Researcher: The target is nicotinamide-nucleotide adenylyltransferase.

Target sequence: MRGFIIGRFQPFHKGHLEVIKKIAEEVDEIIIGIGSAQKSHTLENPFTAGERILMITQSLKDYDLTYYPIPIKDIEFNSIWVSYVESLTPPFDIVYSGNPLVRVLFEERGYEVKRPEMFNRKEYSGTEIRRRMLNGEKWEHLVPKAVVDVIKEIKGVERLRKLAQTDK

Starting minibinder: QNLTKKEALVKEMIDYAIEYLRVGYGDPKLENIALKLKEEFEKNIGNDKIIDSLLSDIEKIHKKFMYLD

Predicted complex (target, then binder):
């Protein structure tokens, strides 16, 4: 049995990790869709798809988990979005999403859709973590250690702060 | 309150957007738009033309919420 989940992972954080671990209890394999894969170097999307994949793969390497990180670009057409996702992915049986539009699009194609269990959504969000990076507040405890290491390697906090200075 | 299936979906999408934007310290312009859509929905239950318009409007902004934050 194979599950599908999609996130921005800007950056990958402990909330994402806990959701993936819970899904792994129900399925044999997980497709991890990297949403808005074409976006990087903006305030809302500072990291490239490759950097996000590195964060995910380094965070998951100590888990006995079979998964497929797949970059998925945005498209403008809801009516073909599921077909577009299917063109990039191996077959999957269960979709994990709390979003009503995602649920309807997949259910209309015959998929089972489950709502993922979420924890402490206020702190475990990409938006809050990026806000802390910008404001010099502590953020490292909100992400796996591997994510801290990747962000330091790429000078990711400096990148984000420079973007804020240019008001892009 | 007895909502049609379309009305229930529109309500669910609007409520999800408001919650997402508040939890994620989101975009104040988008939150204000979603709150206005909620007000219009509540005033127009049973009006198929306006509900169709609201569905179209909420779909346009819902792409920001398709992915885990």

Modeller: All structures and binding effects here are computed predictions, with no experimental measurements behind them.

Researcher: The first design combines E19->S in helix 1 with K64->L in helix 3. The original residues form salt bridges with the target's R121 and E44, respectively. What happens?

Modeller: The predicted effect is neutral, so the start remains the working design. Both bridges vanish, while the binder's tail gains contacts with target L101, G126 and R130. The bridges may be dispensable, or those gains may compensate.

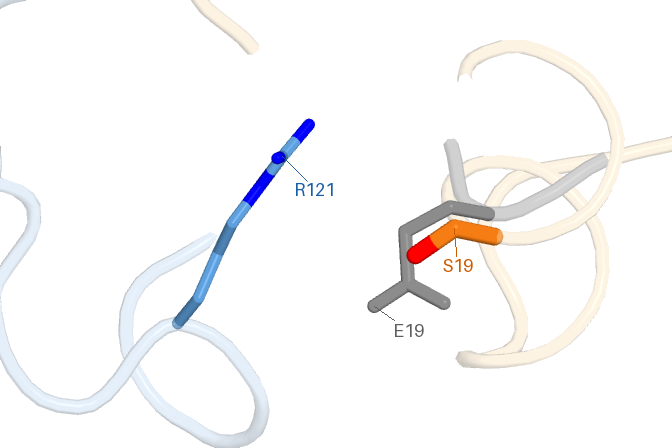
E19->S near target R121, with the old side chain gray, the new one orange and target residues blue. Throughout, dashed lines are the polar contacts of just the one model drawn; the text counts only contacts that most of the models share.

Researcher: What about D69->N? This terminal aspartate pairs with target R8 and hydrogen-bonds to H13, H16, G126 and T127.

Modeller: Predicted binding is about the same. Asparagine replaces the salt bridge with a hydrogen bond and keeps the other partners except H16, suggesting that the side-chain charge is optional.

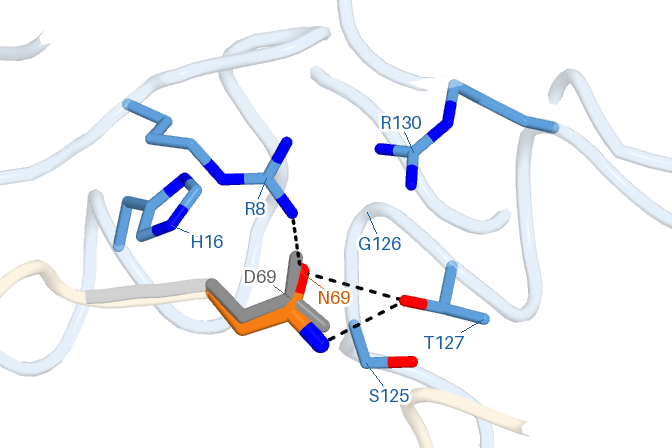
D69->N among target R8, H16, G126 and T127.

Researcher: Binder Y25 rests against target T127. How does Y25->F fare?

Modeller: The calculation has no preference. Phenylalanine meets the same threonine, so the hydroxyl seems to add little.

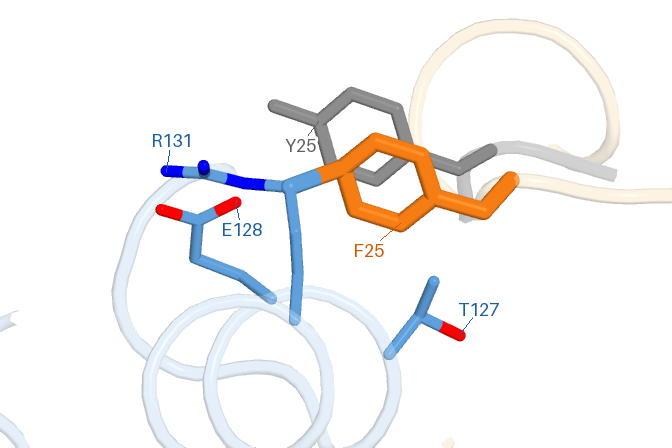
Y25->F near target T127, E128 and R131, with the old binder overlaid on the new pose.

Researcher: And Y16->F, where the ring lies across target G98, N99 and P100?

Modeller: It is expected neither to help nor to hurt. Those contacts persist, probably because the ring itself does the packing.

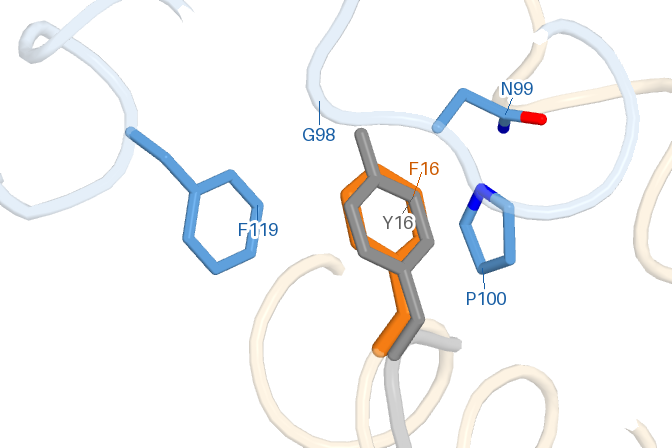
Y16->F beside target G98, N99, P100 and F119.

Researcher: Binder E12 touches target P100 and forms a salt bridge with R103. What does E12->I do?

Modeller: It is predicted to impair binding. No reliable bound arrangement emerges, so the new contacts are unknown. Isoleucine cannot pair with arginine's charge, which is a plausible cause.

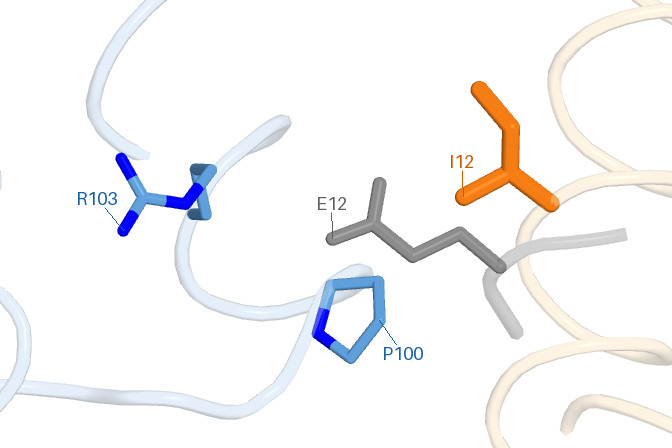
E12->I with target P100 and R103.

Researcher: What about F65->K in helix 3, where the backbone hydrogen-bonds to target N99?

Modeller: The calculation disfavors it. The backbone bond survives, so the contacts offer no explanation. Perhaps a charged side chain supports this end of the helix less well than a hydrophobic one.

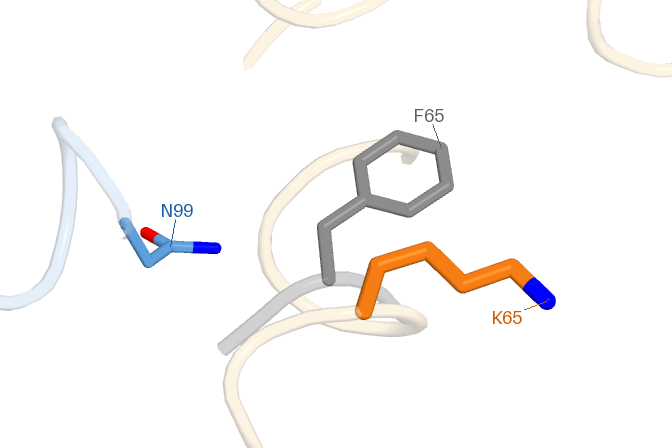
F65->K next to target N99.

Researcher: Suppose M13->Y and Y25->W come together. The methionine sits against target P100, and the tyrosine against T127.

Modeller: The predicted effect is negative, and the binder cannot be placed with confidence. Either larger ring might crowd the interface, but neither mutation can be blamed individually.

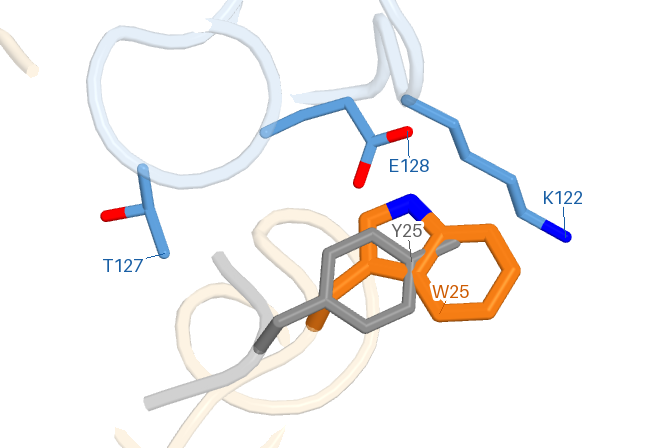
Y25->W with target K122, T127 and E128.

Researcher: In the binder's tail, Y67 nestles among target I6, G7, R8, G35 and S36 and hydrogen-bonds to D74. What follows from Y67->N?

Modeller: This is expected to hurt. Asparagine keeps most neighbours and hydrogen-bonds to S36, but loses D74. Binder L68 also loses target G7, while binder M66 gains target L101. A small amide probably fills this pocket less well than a ring.

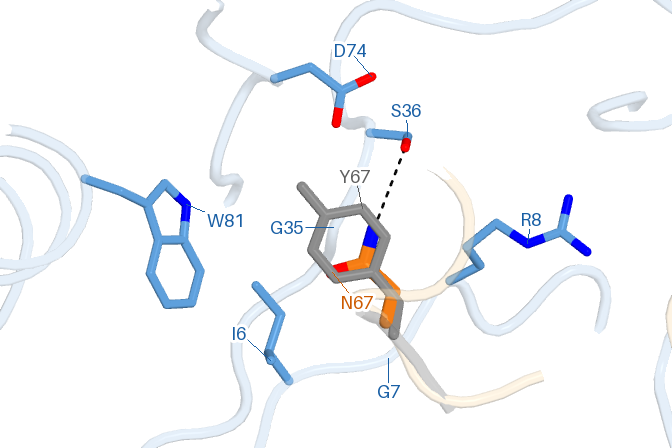
Y67->N among target I6, G7, R8, G35, S36 and D74.

Researcher: How about Y25->R with F65->L? The old residues contact target T127 and, through the backbone, N99.

Modeller: The pair is predicted to improve binding and enters the working design. Arginine forms a salt bridge with target E128, although it also approaches the positive R131. Leucine keeps the backbone bond and, unlike lysine, is hydrophobic. Either mutation, or both, could be responsible.

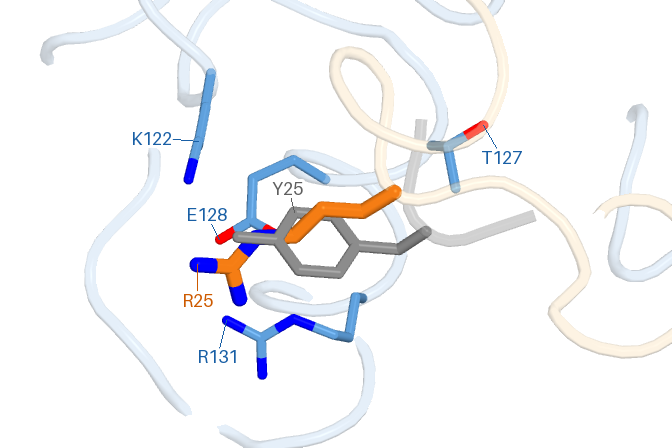
Y25->R near target K122, T127, E128 and R131.

Researcher: In that design, binder K63 hydrogen-bonds to target N78. Does K63->L matter?

Modeller: Predicted binding hardly changes, so lysine stays. Leucine gives up the bond and leans on target E76, possibly an even trade.

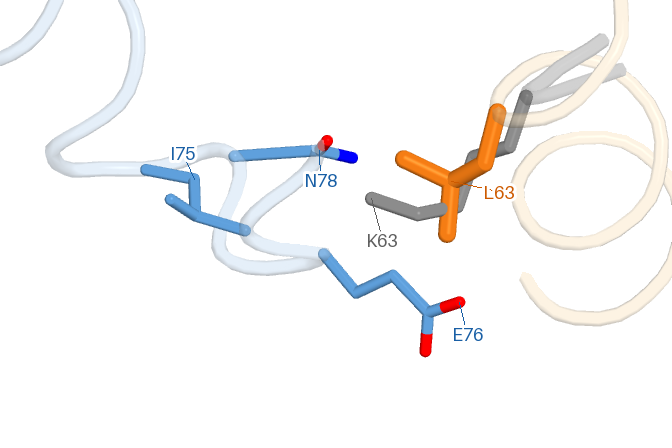
K63->L beside target I75, E76 and N78.

Researcher: Its neighbour H62 hydrogen-bonds to target N99 and lies against P100 and L101. What about H62->L?

Modeller: The calculation strongly favors it, and it joins the working design. Leucine touches the same residues, bonding to N99 through its backbone. Proline and leucine make a nonpolar patch, which likely suits a hydrocarbon side chain better than polar histidine.

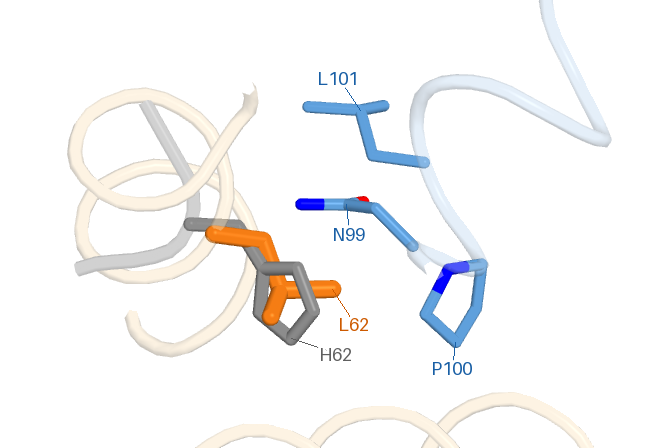
H62->L with target N99, P100 and L101.

Researcher: Y20, in the binder's first helix, has no lasting contact with the target. What comes of Y20->E?

Modeller: The predicted effect is positive, so it is carried forward too. Glutamate forms a salt bridge with target R121, the likely source of the gain. Meanwhile, binder R25 leaves target E128 and R131 and ends up near R8.

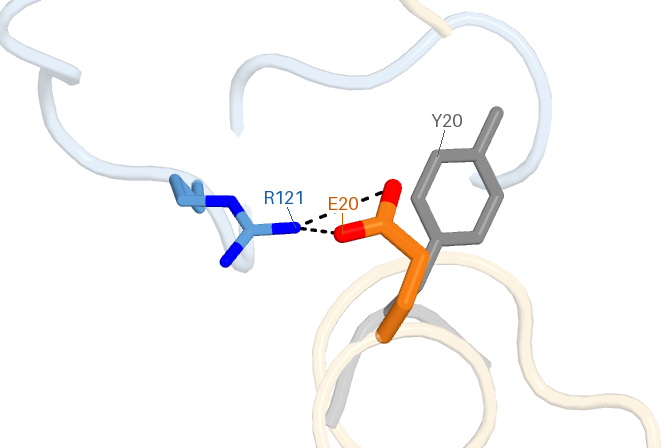
Y20->E near target R121.

Researcher: Now take R25->S with E59->I. The arginine sits near the like charge of target R8, and the glutamate in helix 3 only grazes target L101.

Modeller: The calculation rates this level with the working design, so neither is kept. Serine just brushes target T127, and isoleucine settles against L101. Binder M13, G24 and L68 lose contacts with target L101, S125 and G7, respectively, which may cancel any benefit.

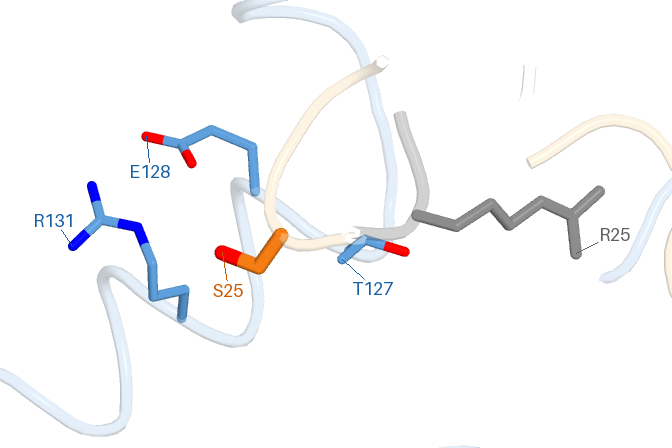
R25->S near target T127, E128 and R131, with the old binder overlaid on the new pose.

Researcher: What if E59->K, at the edge of target L101, accompanies Y67->F, in the pocket where tyrosine bonds to target D74?

Modeller: No real change in binding is expected. Lysine lies against L101, which binder M13 no longer touches. Phenylalanine loses the D74 bond but preserves the packing. Alongside the asparagine result, this suggests that the ring matters more than the hydroxyl, though the second mutation clouds the comparison.

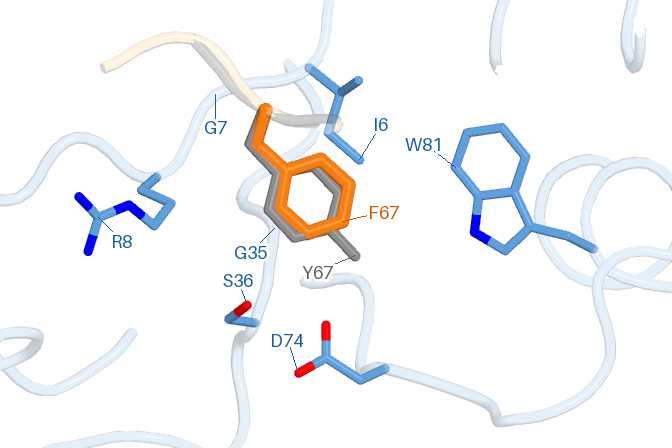
Y67->F among target I6, G7, R8, G35, S36 and D74.

Researcher: And R25->P, replacing the arginine near target R8?

Modeller: Its predicted effect is neutral. Proline touches target T127, E128 and R131, and binder D69 gains packing against target G126. Binder G24 loses its backbone bond to target S125, perhaps balancing those gains.

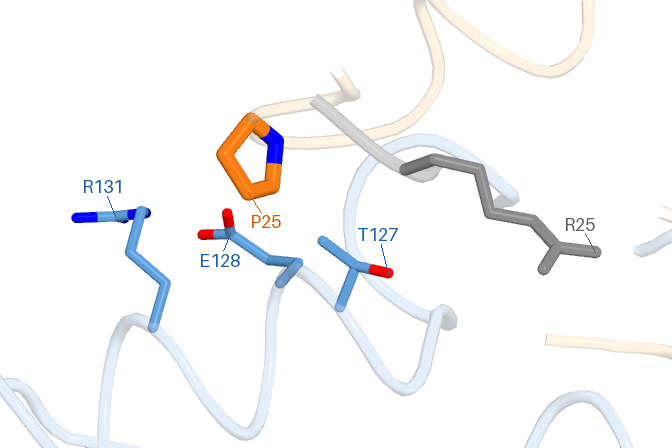
R25->P near target T127, E128 and R131, with the old binder overlaid on the new pose.

Researcher: Consider G24->V with K63->S. Glycine makes that S125 bond, while lysine now touches target E76 and hydrogen-bonds to N78 and the I75 backbone.

Modeller: The pair is neither favored nor disfavored by the calculation. Valine exchanges S125 for packing against target R121, and serine retains only N78. Binder E12 gains a salt bridge with target R115, while binder L68 loses target G7. Both mutated positions appear tolerant.

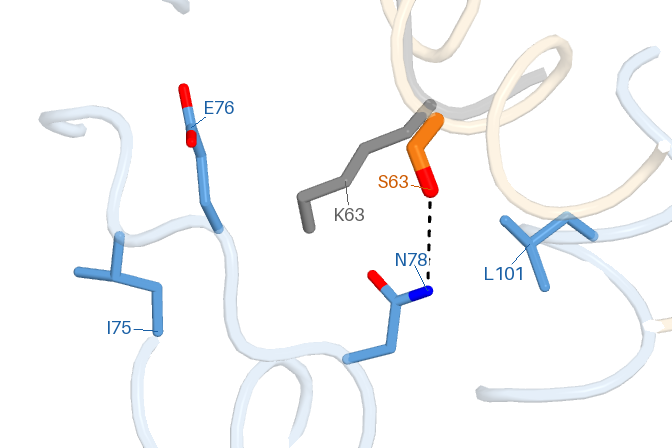
K63->S beside target I75, E76, N78 and L101.

Researcher: Binder L68 fits against target I5, G7, H16 and M118, with backbone bonds to I6 and R8. What does L68->M do?

Modeller: Predicted binding stays about level, so leucine remains. Methionine trades G7 for target F9 and V19 and keeps the backbone bonds. The pocket seems to accept either hydrophobic shape.

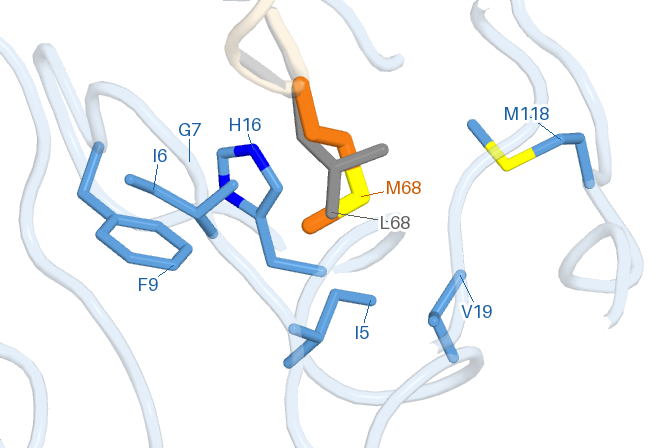
L68->M among target I5, G7, F9, H16, V19 and M118.

Researcher: Which design comes out best overall?

Modeller: The one carrying Y20->E, Y25->R, H62->L and F65->L. The calculation favors it over the start by a wide margin, and its interface is modelled with confidence.

Its sequence is: QNLTKKEALVKEMIDYAIEELRVGRGDPKLENIALKLKEEFEKNIGNDKIIDSLLSDIEKILKKLMYLD

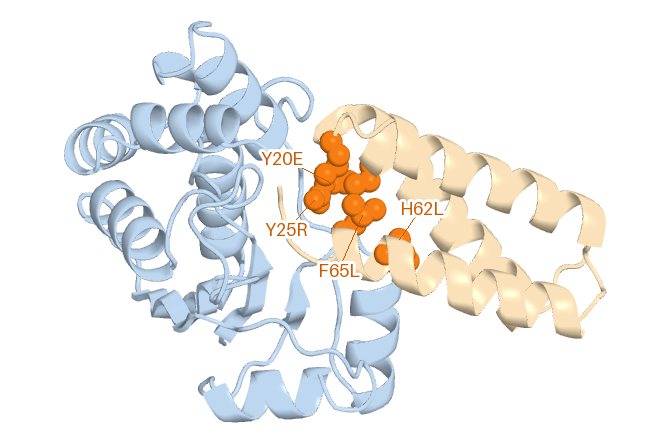
The final complex, with the target pale blue, the binder pale orange and side chains that differ from the start as orange spheres.

Researcher: What does this target want from a binder?

Modeller: The predictions favor nonpolar cover over target P100, L101 and V104, supplied by binder L9, M13, Y16 and L62. Leucine at 62 has the clearest support, and either tyrosine or phenylalanine serves at 16. They also favor glutamates at binder positions 12 and 20, facing target R103 and R121.

In the modelled tail, binder M66 meets target W81 and V102. The binder's next positions suit an aromatic ring at 67, leucine or methionine at 68, and hydrogen-bonding aspartate or asparagine at 69. Positions 25 and 63 accept varied side chains.

The predictions argue against isoleucine at 12, lysine at 65, asparagine at 67, and the combination of tyrosine at 13 with tryptophan at 25.